Antibody replacements at a loop of a DUF192 domain-containing protein

A loop phenylalanine, surrounded by residues from both antibody chains, is the landmark of this site on the target, a DUF192 domain-containing protein. The binder is an antibody Fv. All structures and outcomes described here are computed, not measured.

Target sequence: MFRRSVPDGYALVFPFDGADTQWLHMLFVPFAIDALWLVDGEVRKRKRLAPFVGLGRGRADTVVELPAGAADGVSVGDEVRLVE

Starting design: VH: QVQLQQSDAELVKPGASVKISCKASGYRFSFALIHWVKQKPEQGLEWIGYINTYNDETKYNEKFKGKATLTADKSSSTAYMQLNSLTSEDSAVYFCKMEPPSYWGQGTTLTVSS VL: DIVMTQSQKFMSTSLGNRVSVTCKASQNVRILLAWFQQKPGQSPKTLIYSASNRYSGVPDRFTGSGSGTDFTLTINNVQSEDLAEYFCQQYVTPPYTFGGGTKLEIK

Predicted starting complex, target first:
């Protein structure tokens, strides 16, 4: 289990009220991304989403979108913290 | 929830330039894909292009190269579209759209009148 | 450019009916096809992506079908709030072209 810090200018972050099932759709997106589903800062799911057709679903109070490759080495159970 | 707020309607003369803004509110976007779409009542919808706000990579519909320039300011979470050498054919409503996830701006009406 | 054709410009129906809006692509767009709803004076709203997948929050009475060149948006049990214009858009290759739109009227 690893702790990770994500710089402010590196990610798109979607906080939600409480943990629930959160979908991420790749329509009109011509490049891959890495996505993390977090609950209380803990990674519950990590998935590389393919251009255009990628689809991800996970329980989360926060979804984090990153450039493809940026979540390499991130595992379920790791703690992720956003660093401003 | 993220919302996209576009700049107010513009009334301009032929030959002028205009810069339409699209600001994310409720959260910062440093890595987002912003699409721009033109809508005319008689001619429907046209895709103008996109900008990736992380690396400023752009893709344009060839029809709009030279007409439209897409830029972004990460520090203010604002994307911009500049339209040059305006004619009456540029009169339309212009939308921005973020992906992913999909959020649409409210639209900006541009009227080019002599 | 890929031409997207919606052959029906206007459609009229009654509450509770089923309607189908068609969209034909001039080239194979696989399943990279979206449907949008636009009500008068509003911005478009994404209904369907990847030809058949409902976007989050879209009622299950909206269904999409098709692949390749022929696509259909079906609205079951039409409601008064479905009064809108419906557009398809392909996103297989730039420019990401739209269909001409189909205006649905409730009589």
């Amino acid at each position: 289990m690893f702790r990770r810090s994500v710089p402010d200018g590196y990610a798109l972050v979607f906080p939600f009220d409480g943990a629930d099932t959160q979908w991420l759709h790749m329509l009109f997106v011509p490049f891959a991304i890495d996505a993390l589903w977090l609950v209380d800062g803990e990674v519950r799911k990590r998935k590389r989403l393919a251009p255009f057709v990628g689809l991800g679903r996970g329980r989360a109070d926060t979804v984090v979108e990153l450039p493809a490759g940026a979540a390499d080495g991130v595992s379920v159970g790791d703690e992720v913290r956003l660093v401003e | 929830q993220v919302q996209l707020q576009q700049s107010d309607a513009e009334l301009v003369k032929p030959g002028a330039s205009v810069k339409i803004s699209c600001k994310a509110s409720g959260y910062r976007f440093s890595f987002a894909l912003i699409h721009w779409v033109k809508q005319k009542p008689e001619q429907g919808l046209e895709w103008i292009g996109y900008i990736n706000t992380y690396n400023d990579e752009t893709k344009y519909n060839e029809k709009f190269k030279g007409k439209a320039t897409l830029t972004a300011d990460k520090s203010s979470s604002t994307a911009y579209m500049q339209l040059n050498s305006l004619t009456s054919e540029d009169s339309a409503v212009y939308f921005c759209k973020m992906e992913p996830p999909s959020y649409w701006g409210q639209g900006t009406t541009l009227t080019v009148s002599s | 450019d890929i031409v997207m054709t919606q052959s029906q410009k206007f459609m009229s129906t009654s509450l509770g009916n089923r309607v189908s809006v068609t969209c034909k692509a001039s080239q194979n767009v696989r399943i990279l096809l979206a449907w949008f709803q636009q009500k008068p004076g509003q911005s478009p709203k994404t209904l369907i992506y990847s030809a058949s997948n409902r976007y989050s929050g879209v009622p299950d009475r909206f269904t999409g079908s098709g692949s390749g060149t022929d696509f259909t948006l079906t609205i079951n049990n039409v409601q008064s709030e479905d009064l809108a214009e419906y557009f398809c858009q392909q996103y297989v290759t730039p420019p990401y072209t739209f269909g001409g739109g189909t205006k649905l009227e409730i009589k």

The landmark is target Phe28, and nearby strands present target Phe14, Leu24 and His25. Binder residues are marked heavy or light and numbered sequentially along each chain. Each mutant is made from, and compared with, the best design so far.

1. What does light Tyr96Phe do, where the CDR-L3 tyrosine rests against target Phe28? Result: It is predicted to strengthen binding and is carried forward. The new ring touches target Phe52 as well as Phe28, suggesting that this hydrophobic spot suits a ring without a hydroxyl.

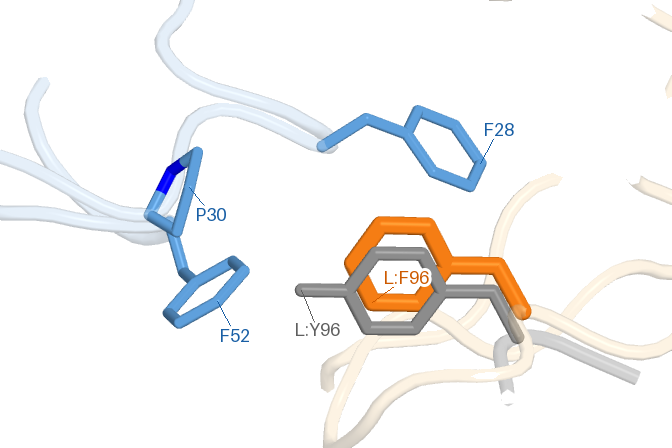
Light Tyr96Phe, with the old side chain gray, the new one orange, and target Phe28, Pro30 and Phe52 blue. The close-ups each come from a single predicted structure, whose polar contacts are dashed; some don't hold up in repeat predictions, and the text doesn't count them.

2. How does light Tyr55His fare, replacing a CDR-L2 ring that lies against target His25 and Leu27? Result: Predicted binding weakens, so tyrosine stays. Histidine keeps only target His25, and heavy Tyr54 loses target Pro67. The smaller, more polar ring probably covers the leucine poorly.

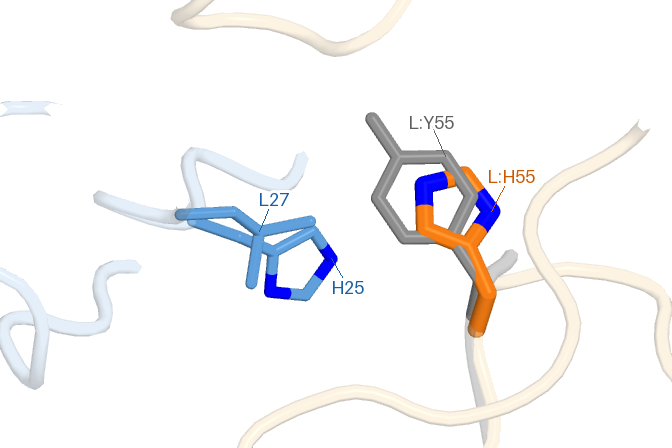
Light Tyr55His beside target His25 and Leu27.

3. What follows when light Phe96Pro removes the ring touching target Phe28 and Phe52? Result: This is predicted to weaken binding greatly and is discarded. No reliable pose emerges, but proline plausibly both sacrifices aromatic contact and constrains the loop backbone.

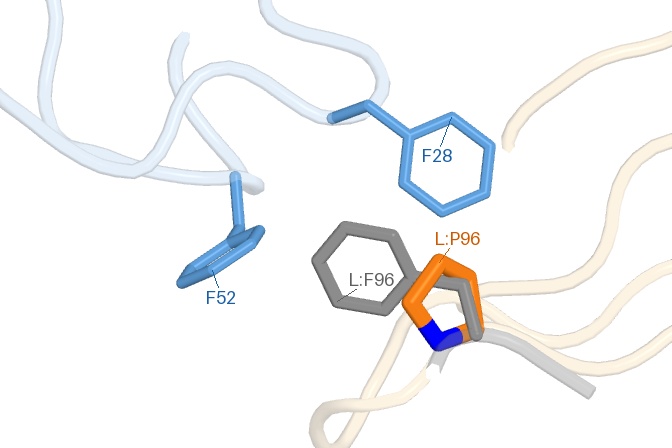
Light Phe96Pro with target Phe28 and Phe52.

4. Heavy Pro101 in CDR-H3 sits against target Phe14 and Leu24, so what does heavy Pro101Trp do? Result: Modelled binding weakens, and proline stays. The mutant's placement is uncertain; tryptophan may be too bulky, or the loop may need proline's rigidity.

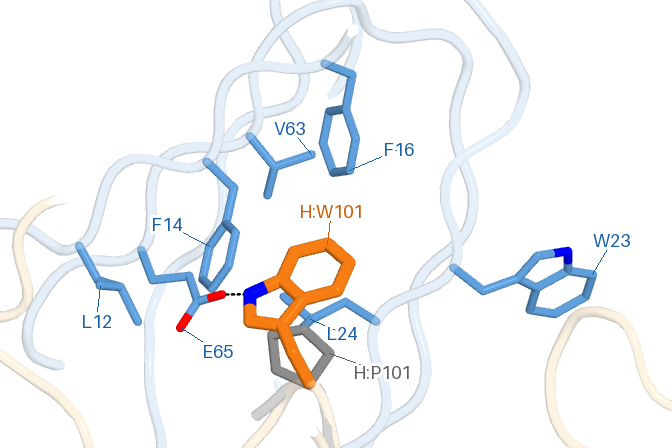
Heavy Pro101Trp amid target residues including Phe14, Trp23 and Leu24.

5. What about heavy Lys97Phe/light Tyr91Met, where the CDR-H3 lysine grazes target Phe28 and the CDR-L3 tyrosine contacts target Leu27, Phe28 and Phe52? Result: The pair is predicted to weaken binding sharply and is dropped. There is no dependable pose, and the effects of losing the charge and losing the tyrosine cannot be separated.

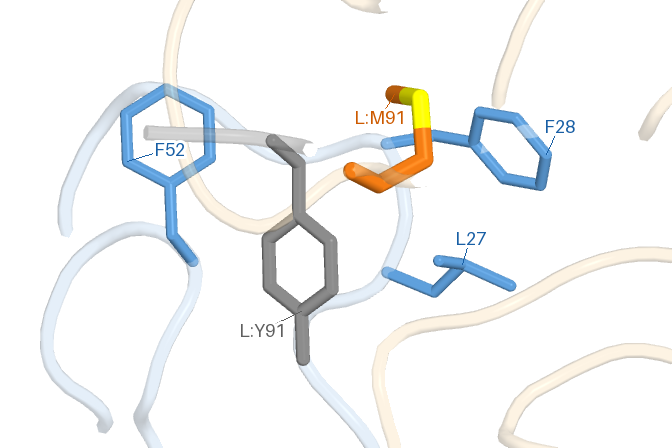
Light Tyr91Met with target Leu27, Phe28 and Phe52.

6. What comes of heavy Phe29His, at a CDR-H1 position that only brushes target Leu12? Result: Predicted binding strengthens, making this the best design so far. Histidine lightly touches target Ala11, Leu12 and Val13, and heavy Arg28 gains target Leu82. Heavy Ser30 loses its packing against target Gly9, and heavy Phe31 loses target Phe31 and Ile33. The more polar ring may let the loop resettle, though these mixed changes do not clearly explain the gain.

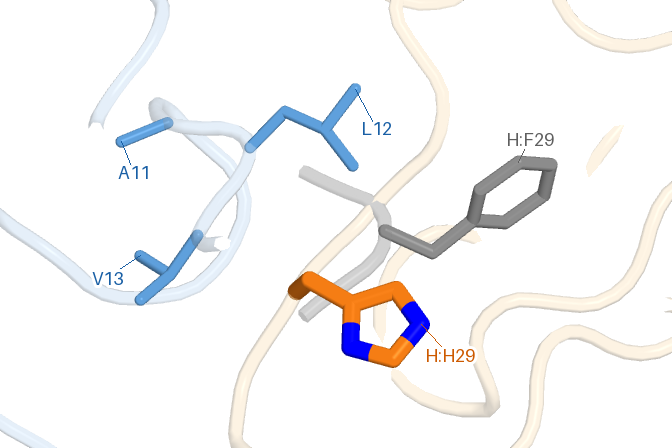
Heavy Phe29His near target Ala11, Leu12 and Val13, with the old binder laid onto the new pose.

7. What happens when light Tyr91Ile puts a branched side chain in place of the ring against target Leu27, Phe28 and Phe52? Result: Binding is predicted to be far weaker, and tyrosine stays. The complex cannot be modelled confidently. Isoleucine is hydrophobic, but its shape may fit poorly where a flat ring lies.

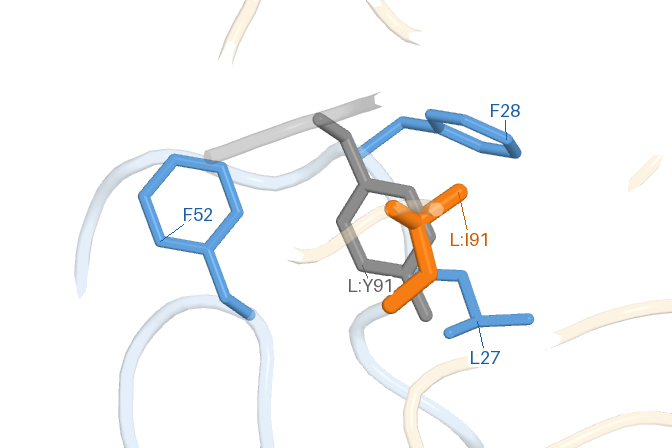
Light Tyr91Ile beside target Leu27, Phe28 and Phe52.

8. What is the effect of light Val92Thr, at a CDR-L3 position with no consistent target contact? Result: Predicted binding is essentially unchanged, and valine is retained. The similarly sized threonine only skims target Phe52, probably too lightly to matter.

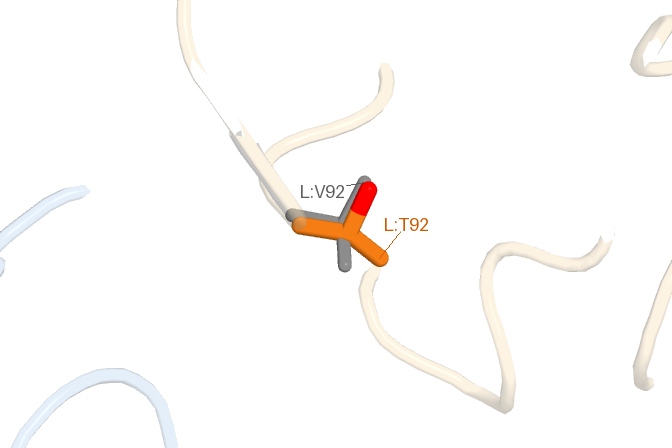
Light Val92Thr, with no target residue close enough to draw.

9. How does heavy Pro101Met fare, exchanging the proline against target Phe14 and Leu24 for a flexible chain? Result: It is predicted to weaken binding greatly and is set aside. With no trustworthy pose, one can only infer that hydrophobicity does not substitute for proline's compact, rigid ring.

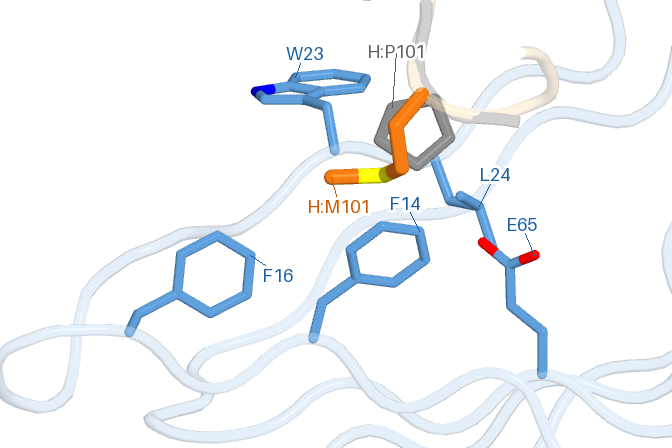
Heavy Pro101Met among target residues including Phe14, Trp23 and Leu24.

10. What does light Tyr91Val do to the position contacting target Leu27, Phe28 and Phe52? Result: Computed binding weakens steeply, so the mutant is dropped. Its pose is unresolved, but short, branched valine seems unlikely to match the ring's broad face.

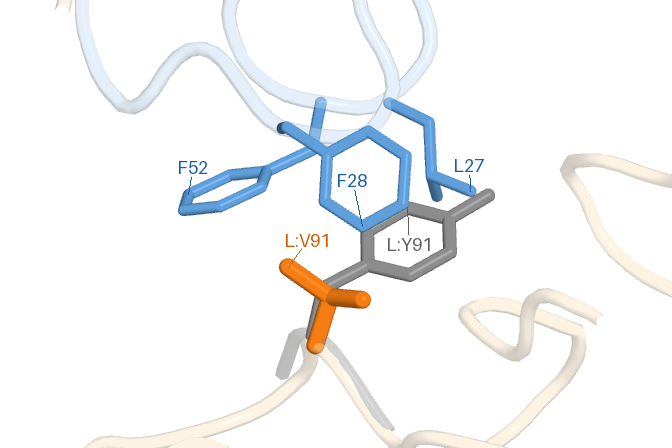
Light Tyr91Val with target Leu27, Phe28 and Phe52.

11. Heavy Ser30 in CDR-H1 hydrogen-bonds to the backbone of target Ala11, so what follows from heavy Ser30Phe? Result: The replacement is predicted to weaken binding, and serine stays. Phenylalanine merely brushes target Ala11 and Leu12, while heavy Arg28 loses target Leu82. The likely cost is the hydroxyl's hydrogen bond.

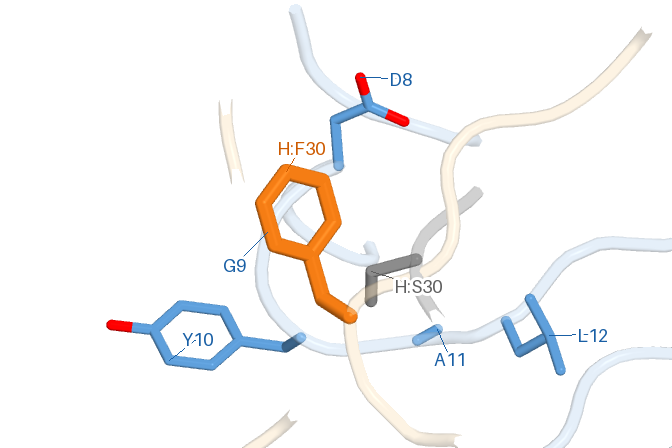
Heavy Ser30Phe alongside target Asp8 through Leu12.

12. What happens when light Phe96Tyr returns a hydroxyl to the ring touching target Phe28 and Phe52? Result: Predicted binding weakens, and phenylalanine is kept. Tyrosine holds target Phe28 but loses Phe52, although light Ser56 gains a hydrogen bond to target His25. This mirrors the first mutant and again suggests a preference for a nonpolar ring.

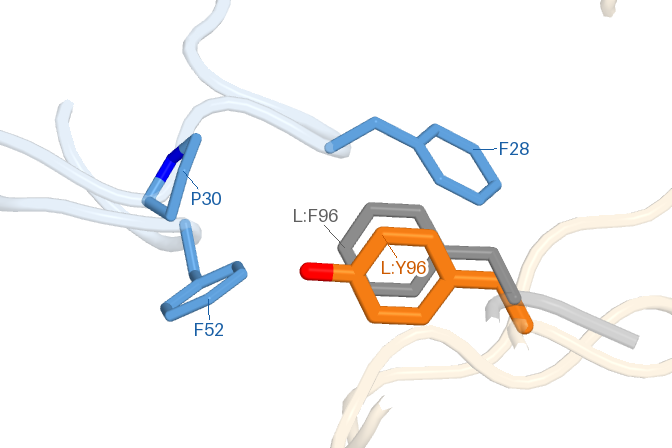
Light Phe96Tyr near target Phe28, Pro30 and Phe52.

13. Heavy His35 in CDR-H1 touches target Phe28 and hydrogen-bonds to its backbone, while light Tyr91 contacts target Leu27, Phe28 and Phe52. What does heavy His35Leu/light Tyr91Ala do? Result: The pair is predicted to weaken binding and is not kept. Leucine loses the hydrogen bond and only grazes target Phe28; alanine keeps target Leu27 and Phe28 but not Phe52. Elsewhere, gains include a salt bridge from heavy Arg28 to target Asp8, while heavy Pro100 loses target Met26 and light Tyr49 loses target Leu27. Either replacement could account for the decline.

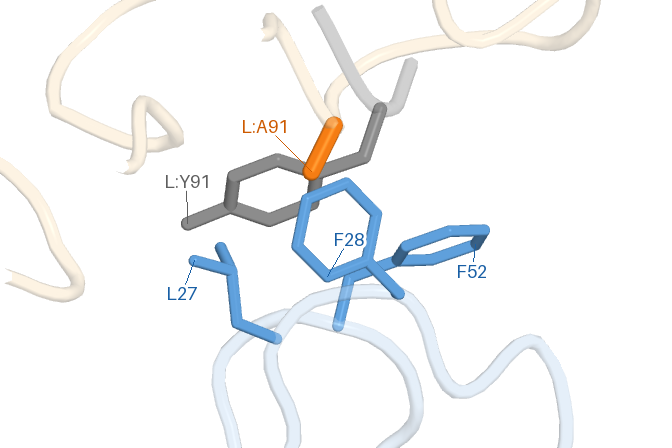
Light Tyr91Ala with target Leu27, Phe28 and Phe52.

14. What about heavy Tyr27Phe/light Gln90Ile, where the CDR-H1 tyrosine skims target Val13 and Pro15 and the CDR-L3 glutamine skims target Phe28? Result: Together they are predicted to strengthen binding, and both are carried forward. Heavy Phe27 settles against target Phe14, while light Ile90 remains marginal to target Phe28. Heavy Phe31 regains target Phe31 and Ile33, and light Leu32 loses target Phe52. The new aromatic contact may help, but neither replacement is tested alone.

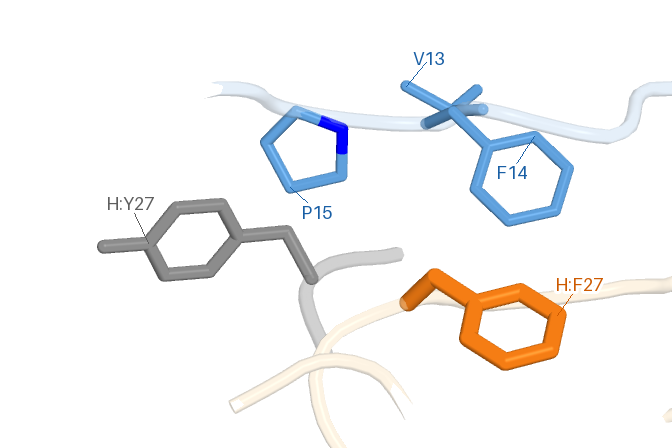
Heavy Tyr27Phe beside target Val13, Phe14 and Pro15.

15. How does light Tyr91Leu fare in place of the ring against target Leu27, Phe28 and Phe52? Result: Much weaker binding is predicted, so tyrosine remains. The pose is again uncertain. Leucine branches farther from the backbone than isoleucine or valine, so moving the branch apparently cannot make up for the ring.

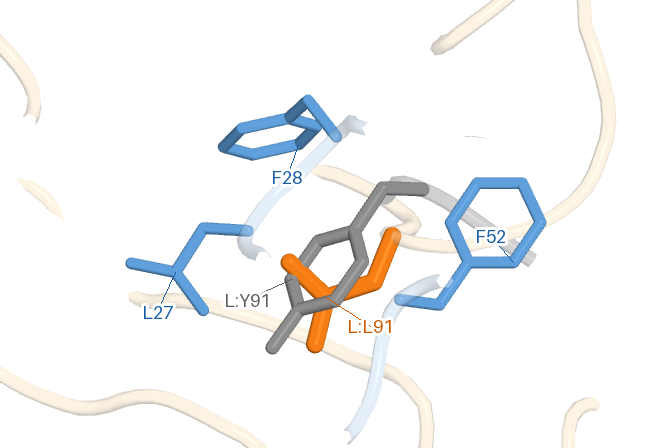
Light Tyr91Leu near target Leu27, Phe28 and Phe52.

16. What comes of heavy Phe27Tyr/heavy Pro101Ala, when both old residues touch target Phe14 and the proline also meets target Leu24? Result: This mutant is predicted to weaken binding greatly and is discarded. It gives no reliable pose. Losing proline would fit the earlier declines at that position, but the restored hydroxyl may contribute.

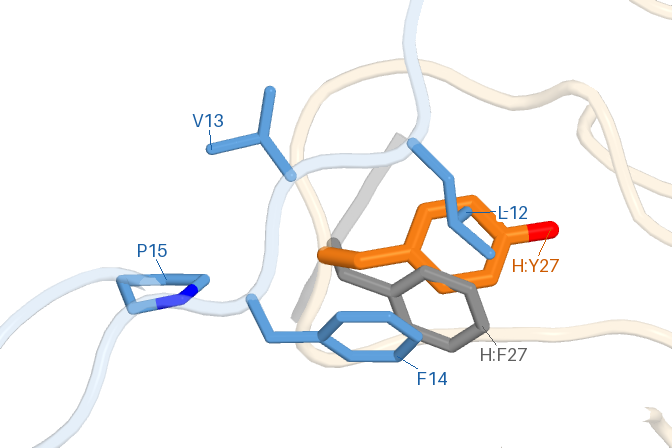
Heavy Phe27Tyr with target Leu12, Val13, Phe14 and Pro15.

17. What does light Gln89Ala do, shortening a CDR-L3 side chain that rests against target Phe28? Result: It is predicted to strengthen binding and is kept. Alanine hardly reaches target Phe28, but heavy Phe27 gains target Pro15, and heavy Ser30 gains hydrogen bonds to the backbone of target Gly9 and Tyr10. Heavy Pro100 loses target Val29, light Ala34 loses target Phe28, and light Tyr91 loses target Phe52. Removing a polar group beside the target's ring may let the Fv seat more favorably.

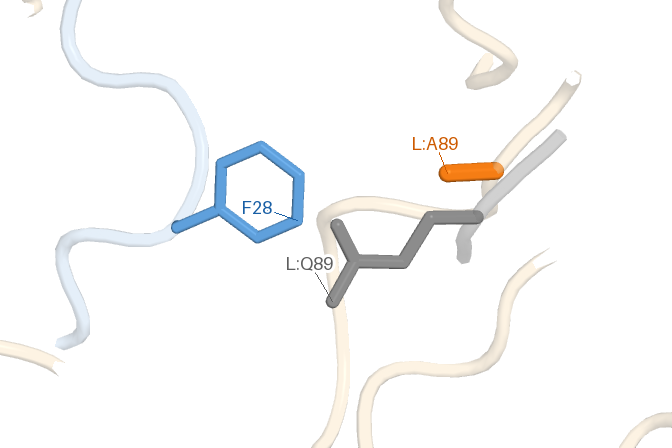
Light Gln89Ala beside target Phe28.

The overall best design carries heavy Tyr27Phe/Phe29His and light Gln89Ala/Gln90Ile/Tyr96Phe. It is predicted to bind far more strongly than the start, and its interface is modelled with confidence.

Final design: VH: QVQLQQSDAELVKPGASVKISCKASGFRHSFALIHWVKQKPEQGLEWIGYINTYNDETKYNEKFKGKATLTADKSSSTAYMQLNSLTSEDSAVYFCKMEPPSYWGQGTTLTVSS VL: DIVMTQSQKFMSTSLGNRVSVTCKASQNVRILLAWFQQKPGQSPKTLIYSASNRYSGVPDRFTGSGSGTDFTLTINNVQSEDLAEYFCAIYVTPPFTFGGGTKLEIK

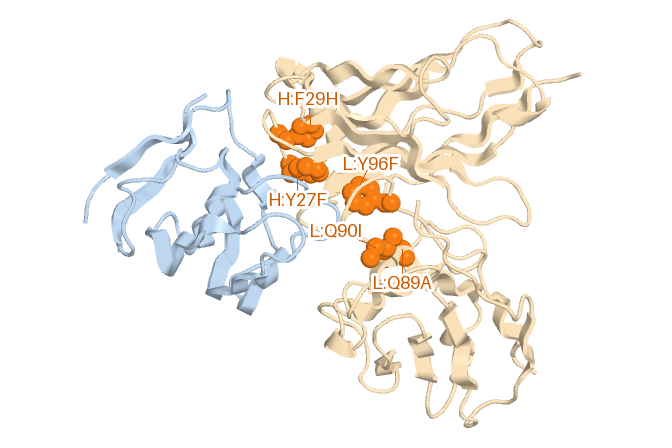
The whole final complex, with the target pale blue, the binder pale orange, and side chains that differ from the start as orange spheres.

What does this target want from a binder? Around target Leu27, Phe28 and Phe52, the predictions favor aromatic rings at light Tyr91 and light Phe96, with a small light Ala89 nearby and heavy His35 bonding to the loop's backbone. They also favor light Tyr55 over target His25 and Leu27. At target Phe14 they favor compact heavy Pro101, joined by heavy Phe27, whose benefit appears only together with light Ile90. Along target Asp8 through Leu12, they favor heavy His29 and the backbone-bonding hydroxyl of heavy Ser30. Neighboring heavy Phe31 makes broad contact but is never varied.

The predictions disfavor aliphatic replacements for light Tyr91, tyrosine or proline in place of light Phe96, histidine for light Tyr55, a bulky ring for heavy Ser30, and giving up heavy Pro101.